The target is a bacterial PIN domain-containing protein.

Target sequence: MLTICDTHVLLFWAHEPARLSRRAAAALEQGRAQGQLAIADISLWELALLHERGRLSLPDDVPPALYLRRLLEALRLEVLPITAEIALLSRGPQFRHGDPADRLIGATALQGRRPLISADEKLHAIPELETIW

Starting nanobody, numbered sequentially along the chain: QVQLQESGGGLVQPGGSLRLSCAASGFTISDFTTYWVRQAPGEGREWVSVIRREGGRIYYADSVKGRFTIARDNVKNTLYLLMDSLKSDDTAVYYCAAYQLNYATNIVTRHWGQGTQVTVSS

Backbone model:
């Protein structure tokens, strides 16, 4: 069963694994072993933004695009496209106070009926969005 | 037969209180994430409060925090919404819902009630 990761979960896994909850770490380990992890494609844009703002710690002289590809490979992530249906869902009242990327990530998981690994309490509050933390 | 049945709505003055009940039959309510949604005239549906299936964690919409309390009685198989300090903006039809995603089968089960009217006016 495909499990979606929010953007910060990737960074926690790669750089700060102690910040993952026990449930999140277990879900990541199981999903990685089974090739059943995914992100919404907006997470790639968020990672690029974090890089632009100096918030990613890249290994020595690794180009950002190569780093991102290696991160996808290490977690065996499927990249899910944002569809028209997901975009419209992300504008729904259940996502009222989220920033655009959080809305799109949450809507991707909600539309696909997939659990979402996330620490974001605003996403946890969405009744039909199954979350792991 | 599977059913959710709301009750307890009515007319109340601003500042008043109401207790909504949602009785479940045909399934065990504690196996589900259960929540309240409201719909004001001419508006879309707005979630109000939720009790998550796993861990029983409770969340509220910002518009009702500190005024509403959700509760679930697993023995009576009933979800409640205690509404205090009611305002005219709380006027709506209130629905209860139950949701379950079975991860082993990827099957969604969803049940809705028929709604109960809450009207707050002086």
């Amino acid at each position: 069963m495909l499990t979606i990761c929010d953007t910060h979960v990737l960074l926690f896994w790669a750089h700060e694994p102690a910040r993952l909850s026990r449930r999140a770490a277990a879900a990541l380990e199981q999903g990685r072993a089974q090739g059943q992890l995914a992100i919404a494609d907006i997470s790639l844009w968020e990672l690029a933004l974090l890089h632009e703002r100096g918030r990613l710690s890249l290994p020595d002289d690794v180009p950002p695009a190569l780093y991102l590809r290696r991160l996808l490979e290490a977690l065996r992530l499927e990249v899910l496209p944002i569809t028209a249906e997901i975009a419209l869902l992300s504008r729904g009242p259940q996502f009222r106070h989220g920033d655009p990327a959080d809305r799109l990530i949450g809507a991707t998981a909600l539309q696909g009926r997939r659990p979402l690994i996330s620490a974001d309490e605003k996403l946890h509050a969405i009744p039909e969005l199954e979350t792991i933390w | 037969q599977v059913q959710l049945q709301e009750s307890g709505g009515g007319l109340v003055q601003p500042g008043g209180s109401l207790r909504l009940s949602c009785a479940a039959s045909g399934f065990t309510i504690s196996d589900f994430t259960t929540y309240w949604v409201r719909q004001a005239p001419g508006e879309g549906r707005e979630w109000v409060s939720v009790i998550r299936r796993e861990g029983g964690r409770i969340y509220y919409a910002d518009s009702v925090k500190g005024r509403f309390t959700i509760a679930r009685d697993n023995v009576k198989n009933t979800l409640y919404l205690l509404m205090d300090s009611l305002k005219s903006d709380d006027t709506a039809v209130y629905y209860c819902a139950a949701y379950q995603l079975n991860y082993a089968t990827n099957i969604v089960t969803r049940h809705w009630g028929q709604g109960t009217q809450v009207t707050v006016s002086s």

All structures and outcomes described here were computed, and none has been tested by experiment.

## Asn102 to Gln, Val108 to Trp

Both substitutions were in the binder's CDR3, where Asn102 had no stable contact and Val108 rested against target Arg113. The variant came out ahead of the starting nanobody in the prediction and became the working design.

Trp108 stayed against Arg113, and Gln102 grazed target Met1. Binder Tyr99 gained a hydrogen bond to Arg113 and binder Asn106 settled against Met1, although binder Arg52 lost its salt bridge to target Glu130. A broad indole ring may cover an arginine better than valine can, but neither substitution was tried alone.

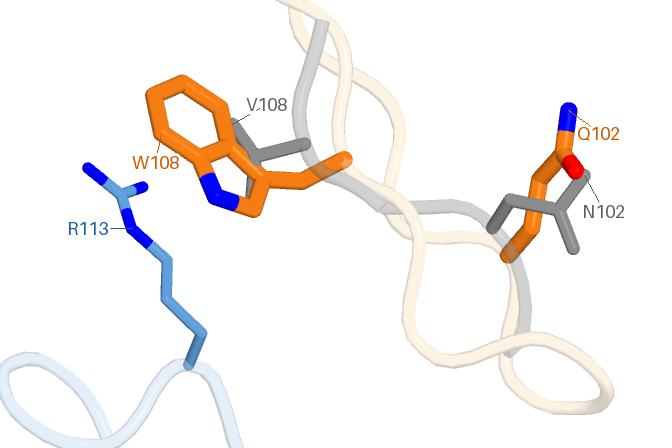
Val108 to Trp and Asn102 to Gln near target Arg113, with old side chains in gray, new ones in orange and the target in blue. Throughout, dashed lines are the polar contacts of just the one model drawn; the description keeps to bonds found in a majority of the models.

## Gln102 to Met, Arg110 to Gln

In CDR3, Gln102 only brushed target Met1, while Arg110 formed a salt bridge with target Glu128 and lay near the like-charged target Arg113. Predicted binding was much weaker than for the working design, which was retained.

The variant could not be placed reliably on the target. Losing the charge that paired with Glu128 is a plausible cause, though the methionine may have contributed.

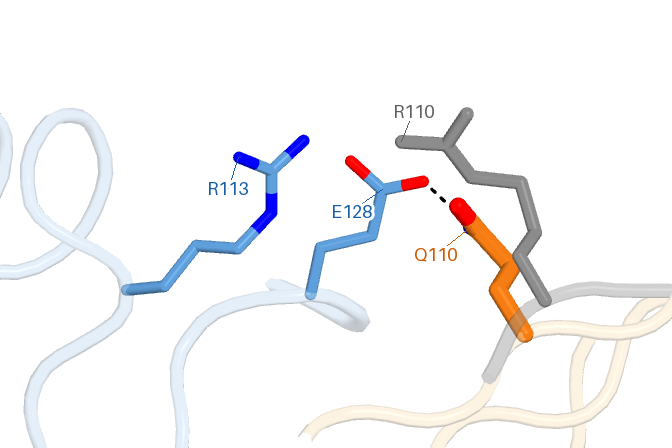
Arg110 to Gln, with target Arg113 and Glu128.

## Arg52 to Lys

Arg52 in CDR2 hydrogen-bonded to the backbone of target His124, Ile126, Pro127 and Leu129. The predicted effect of lysine was positive, and it was carried forward.

Lys52 bonded to the same stretch of backbone, so the contacts alone do not explain the gain. Its compact ammonium group may fit among the carbonyl oxygens at the end of this helix better than arginine's wide, flat tip.

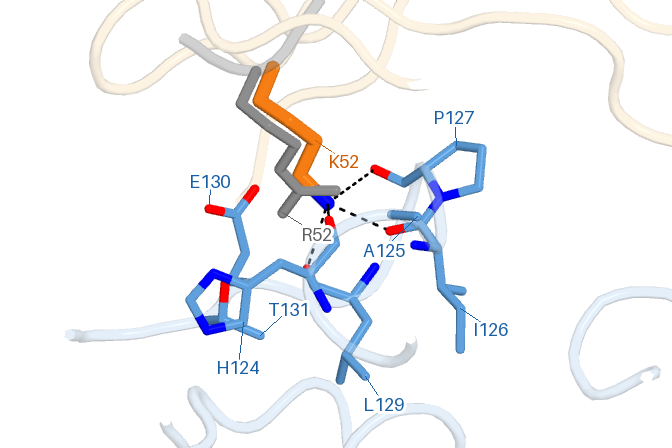
Arg52 to Lys, with target residues including His124, Ile126, Pro127 and Leu129.

## Tyr99 to Ser, Trp108 to Tyr

Both CDR3 residues met target Arg113, Tyr99 through a hydrogen bond and Trp108 through packing, and Tyr99 also lay against target Glu128. The variant came out far behind in the prediction and was set aside.

Ser99 lost the hydrogen bond and only skimmed target Pro127 and Glu128, whereas Tyr108 still lay against Arg113. This suggests that serine was too short to fill the place of Tyr99, although the smaller ring at 108 may also have had a cost.

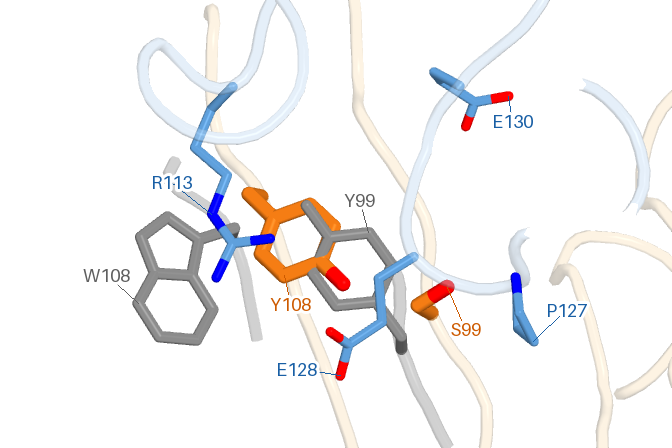
Tyr99 to Ser and Trp108 to Tyr, with target Arg113, Pro127, Glu128 and Glu130.

## Glu54 to Asp, Arg110 to Glu

Glu54 in CDR2 made a salt bridge with target Arg23, as Arg110 in CDR3 did with target Glu128. This variant was expected to be a much weaker binder, and neither substitution was kept.

No dependable bound arrangement emerged. Aspartate preserved the charge at 54, but glutamate at 110 would have faced another acid, making repulsion from Glu128 the likelier explanation.

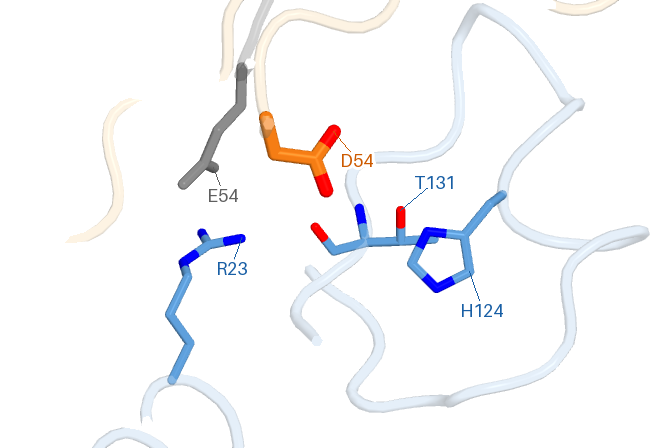
Glu54 to Asp, with target Arg23, His124 and Thr131.

## Thr33 to Asp, Arg57 to Ser

Thr33 in CDR1 sat against target Pro127, and Arg57 in CDR2 hydrogen-bonded to target His124. Predicted binding was weaker, so the working design stood.

Asp33 gave up the proline contact and brought a negative charge near target Glu130, while Ser57 had no lasting partner. Binder Val50 also lost touch with Pro127, and binder Lys52 lost its bond to the backbone of target Ile126. Repulsion may have loosened this patch, but the two substitutions' effects cannot be separated.

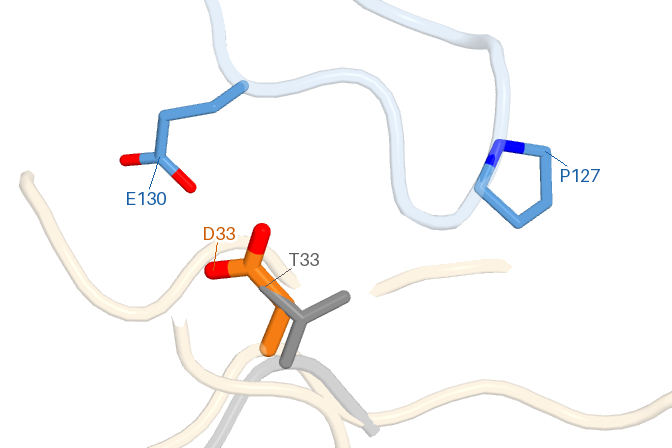
Thr33 to Asp, with target Pro127 and Glu130.

## Tyr59 to Arg

Tyr59 in CDR2 hydrogen-bonded to target Glu121 and lay across target His124 and Ala125. The predicted effect was strongly negative, and the tyrosine stayed.

Arg59 formed a salt bridge with Glu121 and still met Ala125, but no longer covered His124. Binder Leu101 also lost contact with target Glu130. The ring's fit against the helix was apparently worth more than a new charge pair.

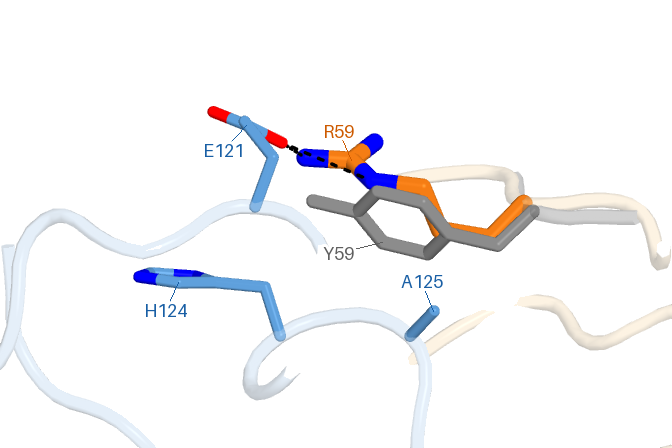
Tyr59 to Arg, with target Glu121, His124 and Ala125.

## Glu54 to Ser

Glu54 in CDR2 lay against target Arg23 and formed a salt bridge with it. Predicted binding was essentially unchanged, and the working design kept its glutamate.

Ser54 hardly reached Arg23, while framework Trp47 gained a hydrogen bond to the backbone of target Gln94 and a contact with target Arg96. Either the salt bridge contributed little, as is common for exposed charge pairs, or the new contacts offset its loss.

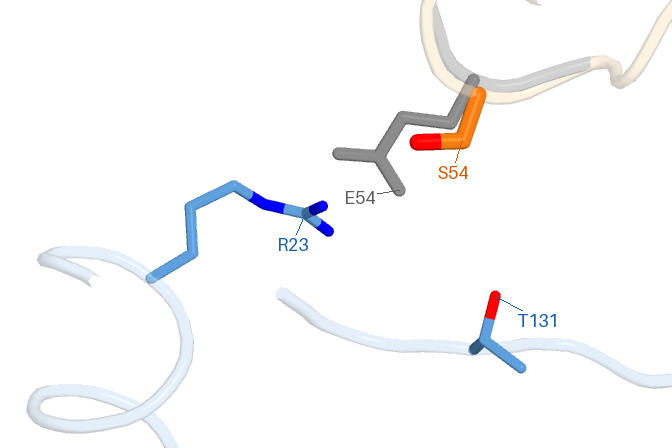
Glu54 to Ser, with target Arg23 and Thr131.

## Tyr35 to Arg, Arg110 to Tyr

Tyr35 in CDR1 rested on target Pro127 and Glu128 and hydrogen-bonded to the latter, which was also the salt-bridge partner of CDR3 Arg110. The variant fell far behind in the prediction and was dropped.

Its position on the target was too uncertain to assign contacts. The exchange kept a tyrosine and an arginine available to Glu128, so their exact placement probably mattered, though either substitution could have been responsible.

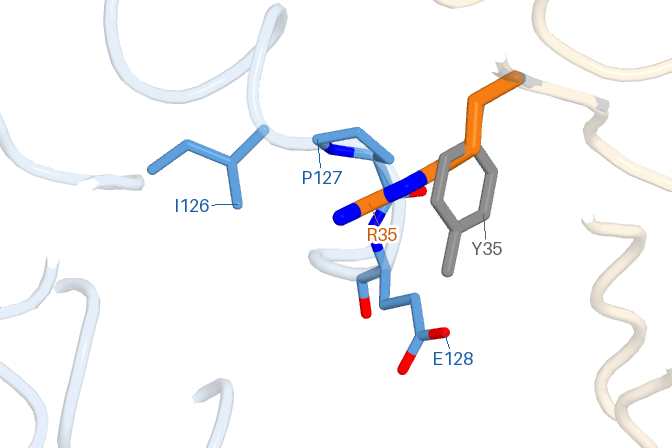
Tyr35 to Arg, with the variant laid onto the earlier design's pose beside target Ile126, Pro127 and Glu128.

## Arg57 to Asn

Arg57 in CDR2 reached target His124 through a hydrogen bond. With asparagine there, the variant came out about level in the prediction and was not adopted.

Asn57 made no persistent contact, so that bond appeared dispensable. This also suggests, without proving, that Asp33 was the costlier partner when it was combined with Ser57.

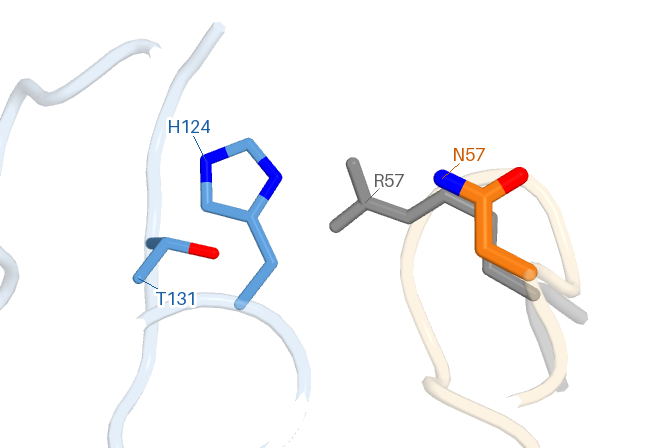
Arg57 to Asn, with target His124 and Thr131.

## Gly55 to Asp, Ile107 to Thr

Neither Gly55 in CDR2 nor Ile107 in CDR3 was in regular contact with the target. The variant was expected to be a stronger binder, and both substitutions entered the working design.

Asp55 lightly touched target His124, and Thr107 brushed target Met1. The clearer change was at binder Glu54, which gave up its salt bridge to target Arg23 and hydrogen-bonded to the backbone and side chain of target Thr131. Replacing a flexible glycine may have reshaped the CDR2 turn, but the gain belongs to the pair.

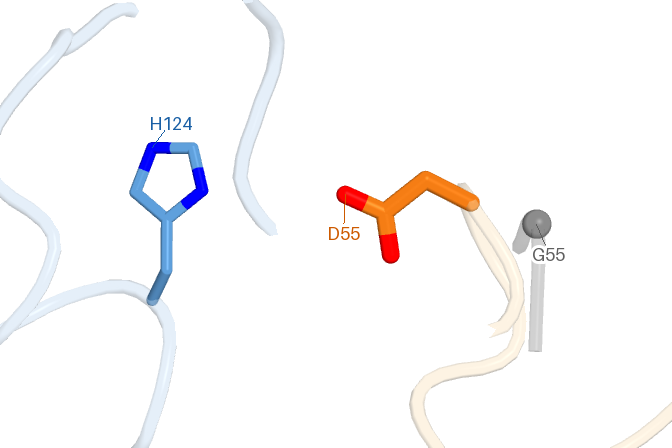
Gly55 to Asp, with target His124.

## Tyr103 to Arg

Tyr103 in CDR3 lay against target Met1 and Pro115 and hydrogen-bonded to target Glu130. The predicted effect was neutral, and tyrosine was retained.

Arg103 kept both packing contacts, added target Ile132 and formed a salt bridge with Glu130. Both side chains offer a nonpolar stretch ending in a polar group, which may be all this position needed.

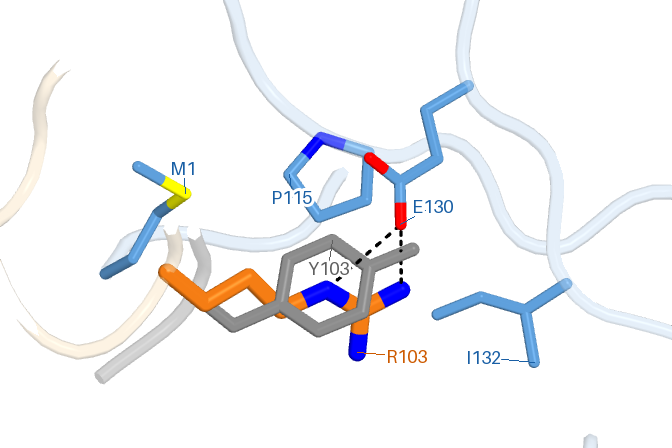
Tyr103 to Arg, with target Met1, Pro115, Glu130 and Ile132.

## Lys52 to Gln, Asn106 to Phe

Lys52 in CDR2 bonded to the backbone of target His124, Ile126, Pro127 and Leu129, and Asn106 in CDR3 touched target Met1. Predicted binding was far weaker, leaving the working design as it was.

The modelled complex was too uncertain to interpret. Neutral glutamine would probably hold the backbone carbonyls less well than lysine, and phenylalanine may have crowded the region around Met1.

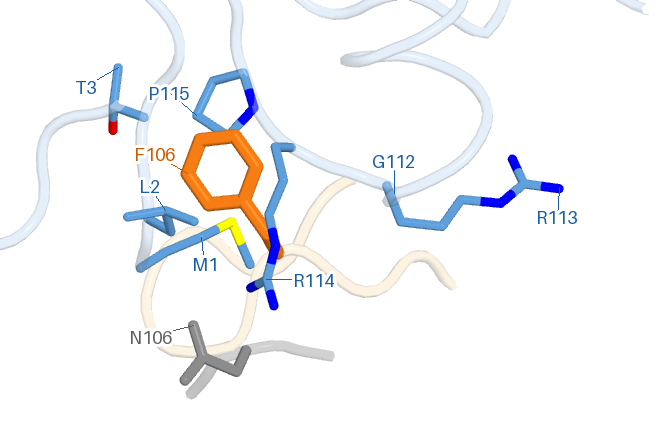
Asn106 to Phe, with the variant superimposed on the earlier design's pose near target Met1, Arg113, Arg114 and Pro115.

## Thr33 to Tyr

The small side chain of Thr33 in CDR1 was tucked against target Pro127. The tyrosine variant was expected to be a much weaker binder and was discarded.

It had no well-defined placement on the target, perhaps because there was no room for a ring beside the proline. Together with the aspartate variant, this pointed to a preference for a small, uncharged residue.

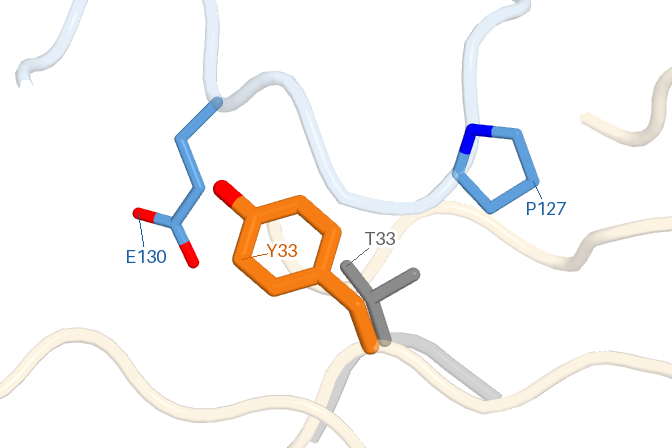
Thr33 to Tyr, with the variant overlaid on the earlier design's pose next to target Pro127 and Glu130.

## Tyr59 to Asn, Leu101 to Tyr

Tyr59 in CDR2 engaged target Glu121, His124 and Ala125, while Leu101 in CDR3 nestled among target Met1, Arg113, Arg114, Pro115 and Glu130. The predicted effect was large and negative, and both original residues stayed.

No trustworthy binding geometry was obtained. Losing the ring at 59 would fit the result with arginine there, but tyrosine may also have been too bulky for the leucine's enclosed site.

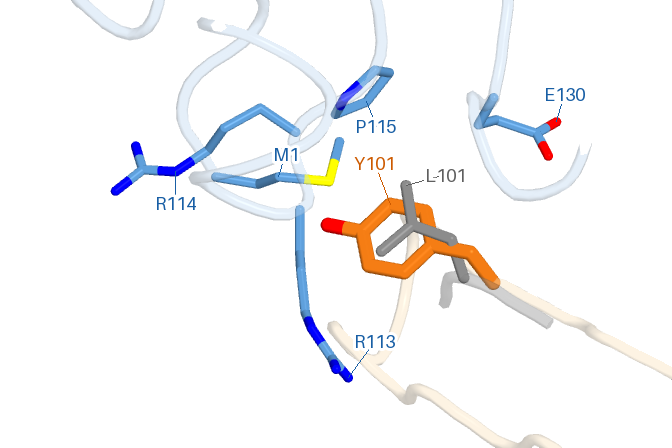
Leu101 to Tyr, with target Met1, Arg113, Arg114, Pro115 and Glu130.

## Val50 to Thr

Val50 in CDR2 made a nonpolar contact with target Pro127. The threonine variant came out behind in the prediction and was not kept.

Thr50 still met the proline, but framework Trp47 lost its contacts with target Gln94 and Ala125. Threonine has nearly the shape of valine, so the likely cost was a hydroxyl group disturbing a hydrophobic cluster.

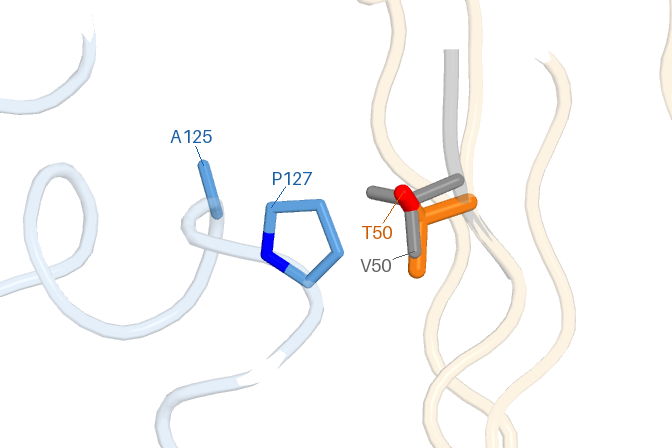
Val50 to Thr, with target Ala125 and Pro127.

## The resulting design

The best design overall combined Arg52 to Lys, Gly55 to Asp, Asn102 to Gln, Ile107 to Thr and Val108 to Trp. It was expected to be a much stronger binder than the starting nanobody, and its interface was modelled with confidence.

Final sequence: QVQLQESGGGLVQPGGSLRLSCAASGFTISDFTTYWVRQAPGEGREWVSVIKREDGRIYYADSVKGRFTIARDNVKNTLYLLMDSLKSDDTAVYYCAAYQLQYATNTWTRHWGQGTQVTVSS

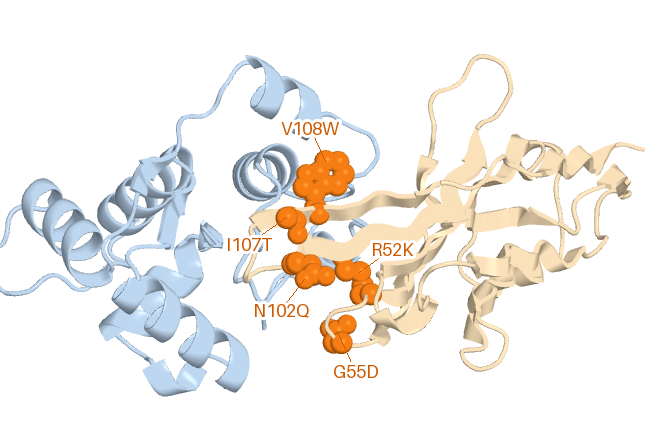
The whole final complex, with the target in pale blue, the binder in pale orange and side chains that differ from the start as orange spheres.

## What this target wants from a binder

The predictions favored a close fit around the target segment from His124 to Glu130. Binder Thr33, Tyr35, Trp47 and Val50 surrounded target Pro127, with a small, uncharged residue preferred at 33 and a nonpolar one at 50. At binder position 52, lysine suited the target's backbone better than arginine. Binder Tyr35 and Arg110 held target Glu128, and every variant lacking Arg110 fell far behind in the prediction, though each carried a second substitution.

On either side of this core, the favored designs kept an aromatic ring at binder position 59 against the target helix, and Tyr99, Leu101 and Trp108 around target Arg113. Support for those three CDR3 residues came only from paired substitutions. Binder positions 57 and 103 were more forgiving, as was 54 when tested before it engaged target Thr131.

The predictions argued against bulk or negative charge at binder position 33, a polar group at 50, loss of the rings at 59 and 99, and removal of the positive charge at 52 or 110. They gave little reason to pursue salt bridges for their own sake, since a new one at 103 brought no predicted gain and one at 59 did not make up for the lost tyrosine.